Interviewer: Burying greasy side chains can hold two proteins together, but charged and polar groups need partners if they give up water. How does a small helical binder strike that balance against this NusA N-terminal domain-containing protein from Coprobacillaceae?

The target is: MASNRKFMSALNALCEEKGIEKDVFLEMLKESIAKAYKKNYMVPEANVRVEINEKTGKIRLFEIRTVVDDLEDEDLEVSLDEAHDINPNYQVGDIVETESDVD

The 83-residue starting binder is: NKNKKSEEELEQKLEKLIKRLLRIADRIDKIDEKLKKAEKKPDHDEDEIKKLKKELKKYYDELYDILQKIFDAAKALKAARKQ

Backbone model:
Amino acid sequence: MASNRKFMSALNALCEEKGIEKDVFLEMLKESIAKAYKKNYMVPEANVRVEINEKTGKIRLFEIRTVVDDLEDEDLEVSLDEAHDINPNYQVGDIVETESDVD
Amino acid sequence: NKNKKSEEELEQKLEKLIKRLLRIADRIDKIDEKLKKAEKKPDHDEDEIKKLKKELKKYYDELYDILQKIFDAAKALKAARKQ
């Protein structure tokens, strides 16, 4: 029976069982994923945004970096040359989101 | 200190559970892509579609189990930090 549930249906059932609001658990889950990702693949001060698809349970991670002309920390910054590979209109100081592959 | 050691163990458990969650989410996404492709063929392979749906069911069952374990670990960790 659970096998035919959407991700959100499974999450709703768990939240009802545990007496917690869905949005609260979802935000806790996103925060936990972001923290684990930064600990294993980046640095704690890195900026990561997590999306969870309500229909499929697909989890997407986006590394958020600032465009700079003198790259000092690849976890916080992206060079202007690299940013231009994504979009030639990027300028120093712009914020770039790049989707990470989930391991 | 016993509470600090227990907190560290819970943090490691939560990290492992998150890694498992990410692997399962990736498998679900890949199976869903295969299922969409198989269902779009004019000449459906019904055995392939049935097998993909069964595999997808397995991973949604695991997803529910992992979400429950993550909730329990996070709750235990929060309680350990208050002491």

Designer: We can follow it design by design, comparing each with its parent, the best so far. All structures and binding effects here are predictions from modelled interfaces, not measurements.

Interviewer: Is binding enhanced by E15->Q in the binder's first helix with F71->Q in its second?

Designer: No, predicted binding is diminished. These remove a charge and an aromatic ring, but neither the start nor this design docks convincingly, so contacts can't explain the drop. The start remains the parent.

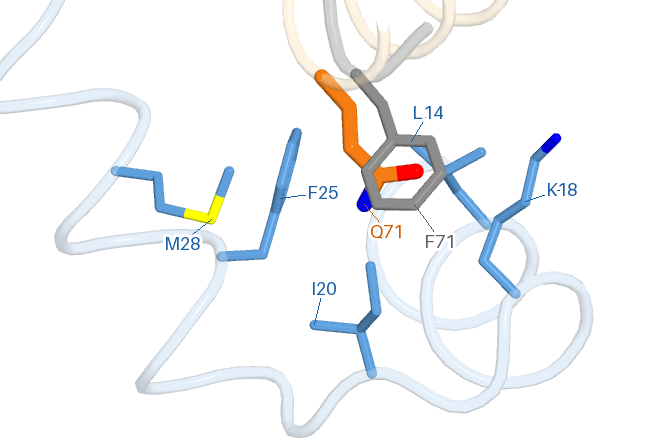
F71->Q near target I20, F25 and M28, with the old side chain gray, the new one orange and target residues blue. Dashes in these pictures mark polar contacts in a single prediction; the text counts only contacts that most of the models share.

Interviewer: Say whether Q12->D, I28->S and D29->K hurt or help.

Designer: They help greatly in the model, and a defined pose appears. On the first helix, D12 forms a salt bridge with target K39, K29 forms one with target D103, and S28 grazes target K6. Complementary charges may settle the helix, though no single change can take the credit. This becomes the parent.

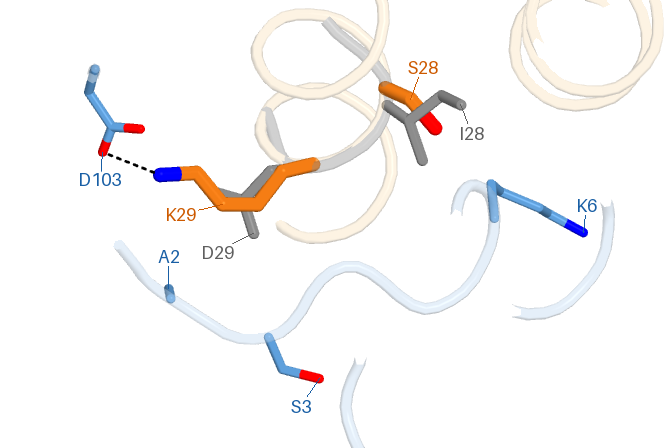
D29->K and I28->S near target K6 and D103, with the old binder overlaid on the new pose.

Interviewer: Tell me whether L21->P with Y64->R affects binding.

Designer: It seems to: predicted binding weakens sharply, and the pose is lost. L21 rests against target F7 in the parent, while Y64 covers target A13 and L14 and hydrogen-bonds to target E17. Proline tends to break helices, making it the likelier culprit.

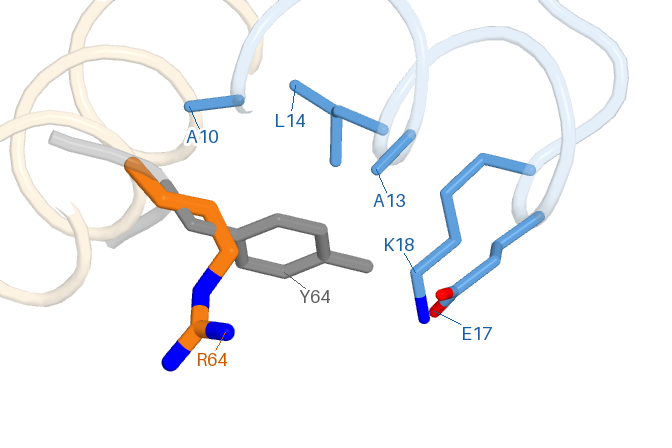
Y64->R near target A13, L14 and E17, overlaid on the parent's pose.

Interviewer: Would you expect E15->L with L21->H to loosen the binder's hold?

Designer: Yes, the modelled hold loosens greatly, with no dependable pose. Leucine can't reproduce E15's salt bridge to target K39 or its hydrogen bond to target N40, and histidine is a more polar neighbor for target F7. Both designs replacing L21 fare badly, suggesting it matters, though neither isolates it.

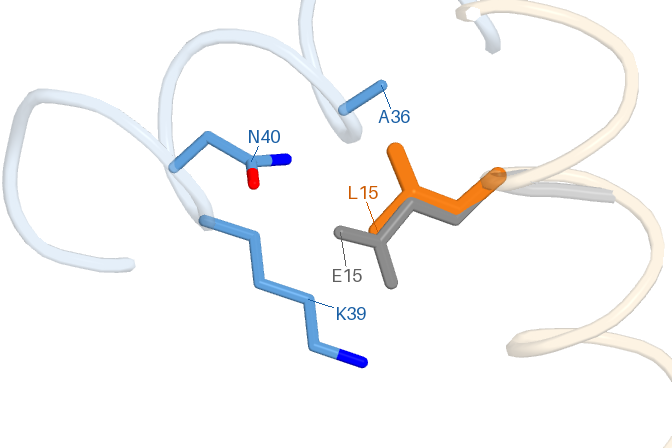
E15->L near target A36, K39 and N40, overlaid on the parent's pose.

Interviewer: Is binding enhanced by A25->K with Y64->K?

Designer: Yes, predicted binding is enhanced, and both are carried forward. A25 offers only a backbone hydrogen bond to target N4. K25 lies along target N4, F7 and I59, hydrogen-bonds to the backbone of target G57 and pairs with target D103. Lysine seems to suit this spot, with a greasy stem and a charged tip. K64 trades tyrosine's hydrogen bond with target E17 for a salt bridge, and an unfavorable approach of binder D26 to target D103 disappears.

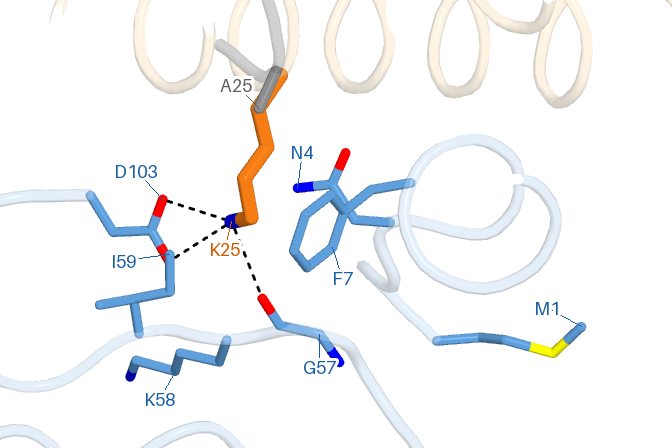
A25->K among target N4, F7, G57, I59 and D103.

Interviewer: Say whether K36->V with Y60->E hurts or helps.

Designer: Neither, by prediction, so the parent stays. K36 has no steady contact, and valine only brushes target R5. Y60 lies over target K6, S9 and A10. Glutamate still touches K6 and A10, adding a salt bridge to the former and a hydrogen bond to S9, which may compensate for the ring.

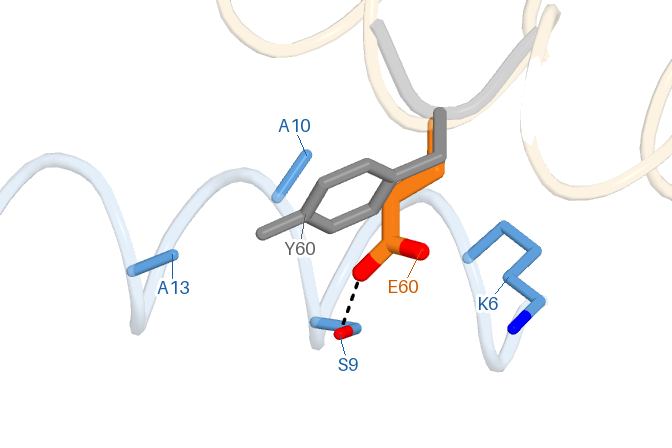
Y60->E beside target K6, S9 and A10.

Interviewer: Tell me whether L63->Q, F71->N and A74->G affect binding.

Designer: They seem to: predicted binding weakens greatly, and docking becomes uncertain. All three strip nonpolar surface from the second helix. In the parent, L63 meets target K6 and F7, F71 meets target K18, I20, F25 and M28, and A74 also touches M28. Glycine may destabilize the helix too.

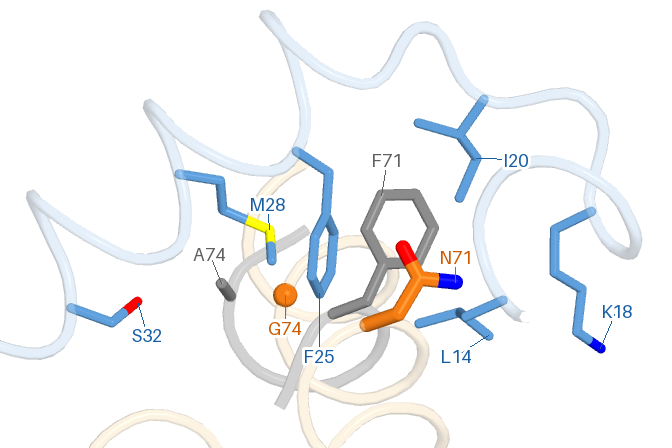
F71->N and A74->G near target I20, F25 and M28.

Interviewer: Would you expect E15->A with Y60->N to loosen the hold?

Designer: Yes, it loosens markedly in the model. A15 still touches target A36 and K39 but loses the polar links to K39 and N40. N60 reaches only target K6, perhaps because it is shorter than tyrosine or glutamate. Binder D32 also loses its salt bridge to target R5.

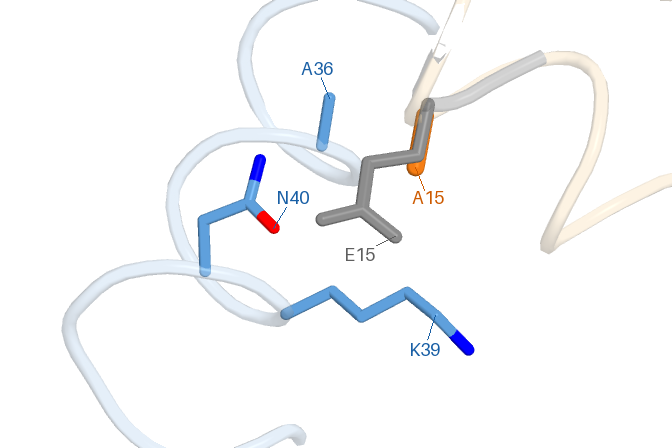
E15->A beside target A36, K39 and N40.

Interviewer: Is binding enhanced by L14->N with L22->F?

Designer: Yes, the prediction improves, making this the parent. N14 keeps leucine's contact with target S32 and adds a hydrogen bond to its backbone. L22 hardly reaches target I59, whereas F22 fits against target I33, I59, V102 and D103, plausibly filling spare hydrophobic space. The pair wins even though binder E15 loses its salt bridge.

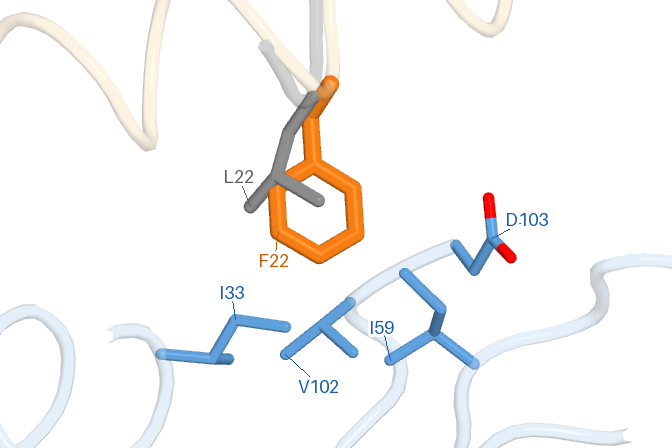
L22->F among target I33, I59, V102 and D103.

Interviewer: Say whether E15->A, I18->V and I31->T hurt or help.

Designer: Neither: predicted binding is about level, and the parent stays. A15 touches target A36 and K39, with no salt bridge left to lose. V18 gives up target S32 but keeps I33 and A36, and position 31 makes no steady contact either way. The hydrophobic contacts largely survive, which may explain the tolerance.

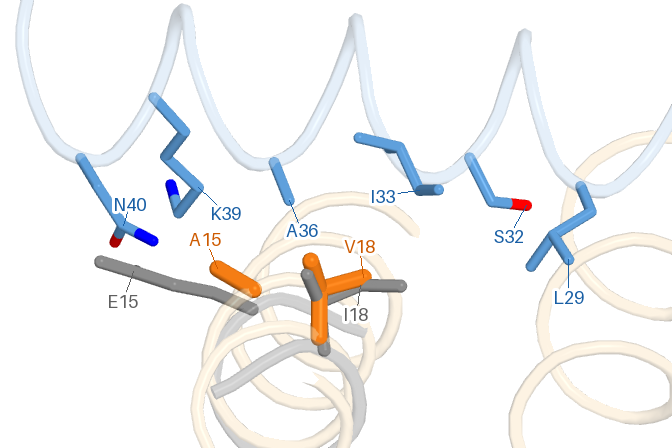
I18->V and E15->A near target S32, I33, A36 and K39.

Interviewer: Tell me whether Y60->D with F71->T affects binding.

Designer: It seems to: predicted binding falls steeply, with no reliable pose. The second helix loses two rings, one over target K6, S9 and A10, the other against target I20, F25 and M28. Aspartate has less reach than the tolerated glutamate, and threonine probably covers that greasy patch poorly.

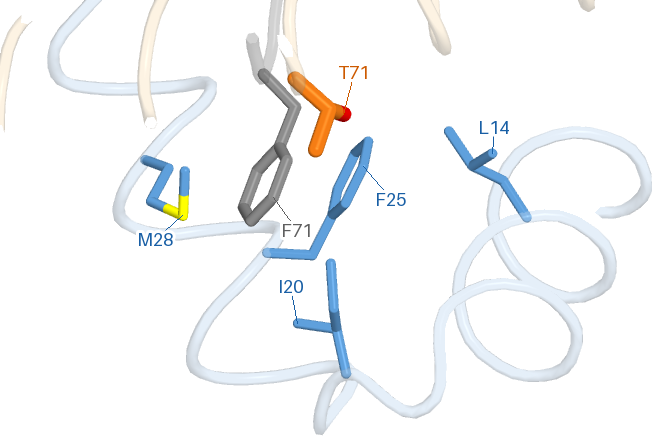
F71->T near target L14, I20, F25 and M28.

Interviewer: Would you expect Y60->N with Q68->N to loosen the hold?

Designer: Yes, it is predicted to loosen. Again N60 keeps target K6 but loses S9 and A10. Q68 leans on target L14 and K18; N68 still touches the leucine and hydrogen-bonds to the lysine. Reduced coverage at 60 is a plausible cause, though it isn't isolated.

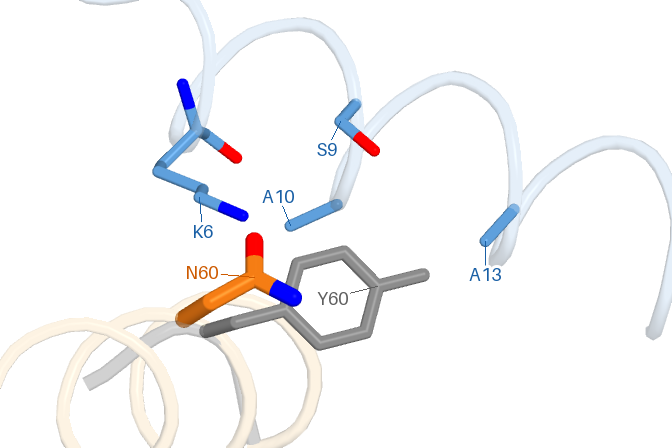
Y60->N beside target K6, S9 and A10.

Interviewer: Is binding enhanced by L67->Q with I70->L?

Designer: No, it is greatly diminished in the model. L67 nestles among target F7, A10, L11, F25 and L29. Glutamine finds backbone hydrogen bonds to F7 and L11, but these probably don't repay burying an amide in so oily a pocket. I70 contacts target M28 and L29, while leucine only skims L29. Binder K25 also loses its salt bridge.

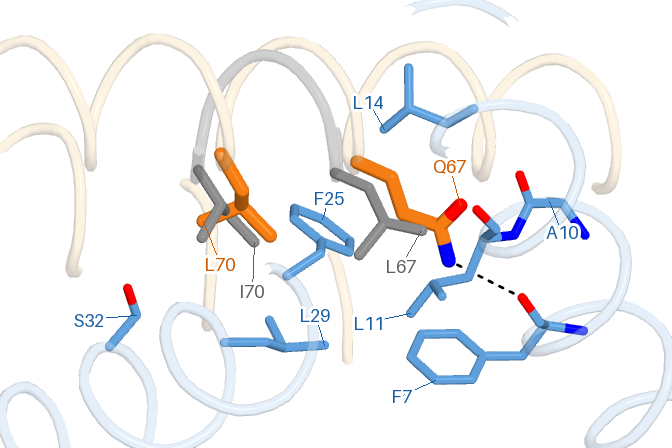
L67->Q and I70->L among target F7, A10, L11, F25 and L29.

Interviewer: Say whether K25->A, L63->M and Q68->T hurt or help.

Designer: They hurt badly, by prediction. A25 keeps the backbone bond to target N4 and touches target M1, but abandons target F7, G57, I59 and D103. M63 retains leucine's partners, target K6 and F7, while T68 scarcely reaches target L14 and K18. Losing lysine's network looks costliest, although the changes come together.

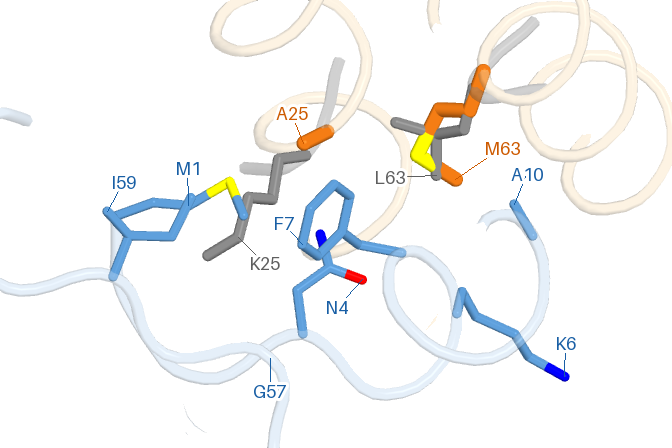
K25->A and L63->M near target N4, K6, F7, G57 and I59.

Interviewer: Tell me whether D32->E with L63->V affects binding.

Designer: It seems to: computed binding weakens. D32 pairs with target R5; the longer glutamate instead meets target A2 and S3, hydrogen-bonding to S3. V63 keeps target F7 but loses K6. Either loss could matter, and valine is also a poorer helix former.

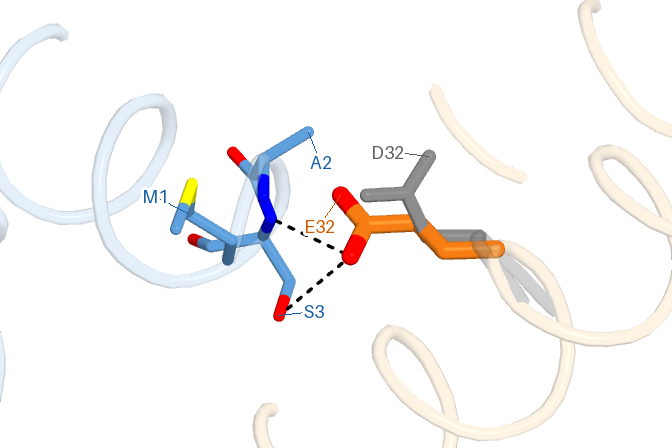
D32->E near target M1, A2 and S3, with the old binder overlaid on the new pose.

Interviewer: Would you expect K25->R, D26->Y and R81->Y to loosen the hold?

Designer: No, the predicted hold is essentially unchanged, so the parent stays. R25 preserves lysine's contacts with target F7, G57, I59 and D103, though not N4. Position 26 has no steady partner either way. Y81 replaces a like-charge encounter with target K35 by contact and a hydrogen bond, yet the design gains nothing overall, which the contacts don't clearly explain.

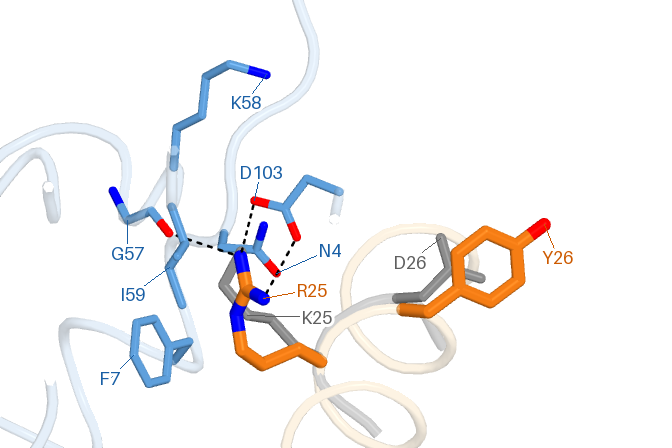
K25->R and D26->Y, with target F7, G57, I59 and D103.

Interviewer: Which design comes out best?

Designer: The one carrying Q12->D, L14->N, L22->F, A25->K, I28->S, D29->K and Y64->K. It has a confident modelled interface and is predicted to bind far better than the start.

Its sequence is: NKNKKSEEELEDKNEKLIKRLFRIKDRSKKIDEKLKKAEKKPDHDEDEIKKLKKELKKYYDELKDILQKIFDAAKALKAARKQ

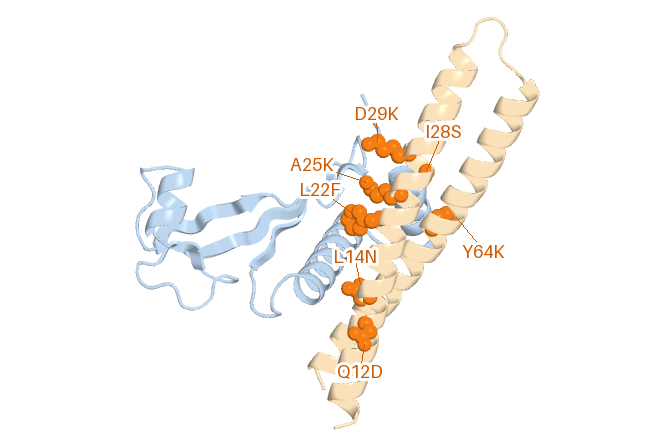
The final complex, with the target pale blue, the binder pale orange and side chains differing from the start as orange spheres.

Interviewer: What does this target want from a binder?

Designer: The predictions favor two helices presenting a hydrophobic center with matched charges around it, though grouped changes make individual roles inferences. On the second helix, L63, L67, I70 and F71 cover the patch around target F7, L11, F25, M28 and L29. On the first, they favor leucine at 21 against target F7, phenylalanine at 22 against target I33 and I59, and isoleucine or valine at 18.

Position 25 suits a long positive side chain, lysine or arginine, reaching target D103. Around the edge, binder D12, D32, K64 and K78 pair with target K39, R5, E17 and E31 respectively, and binder N14 bonds to the backbone of target S32. Position 60 seems to need reach, from tyrosine or glutamate.

The predictions argue against polar replacements in the hydrophobic center, short side chains at 25 or 60, and proline or glycine within the contacting helices.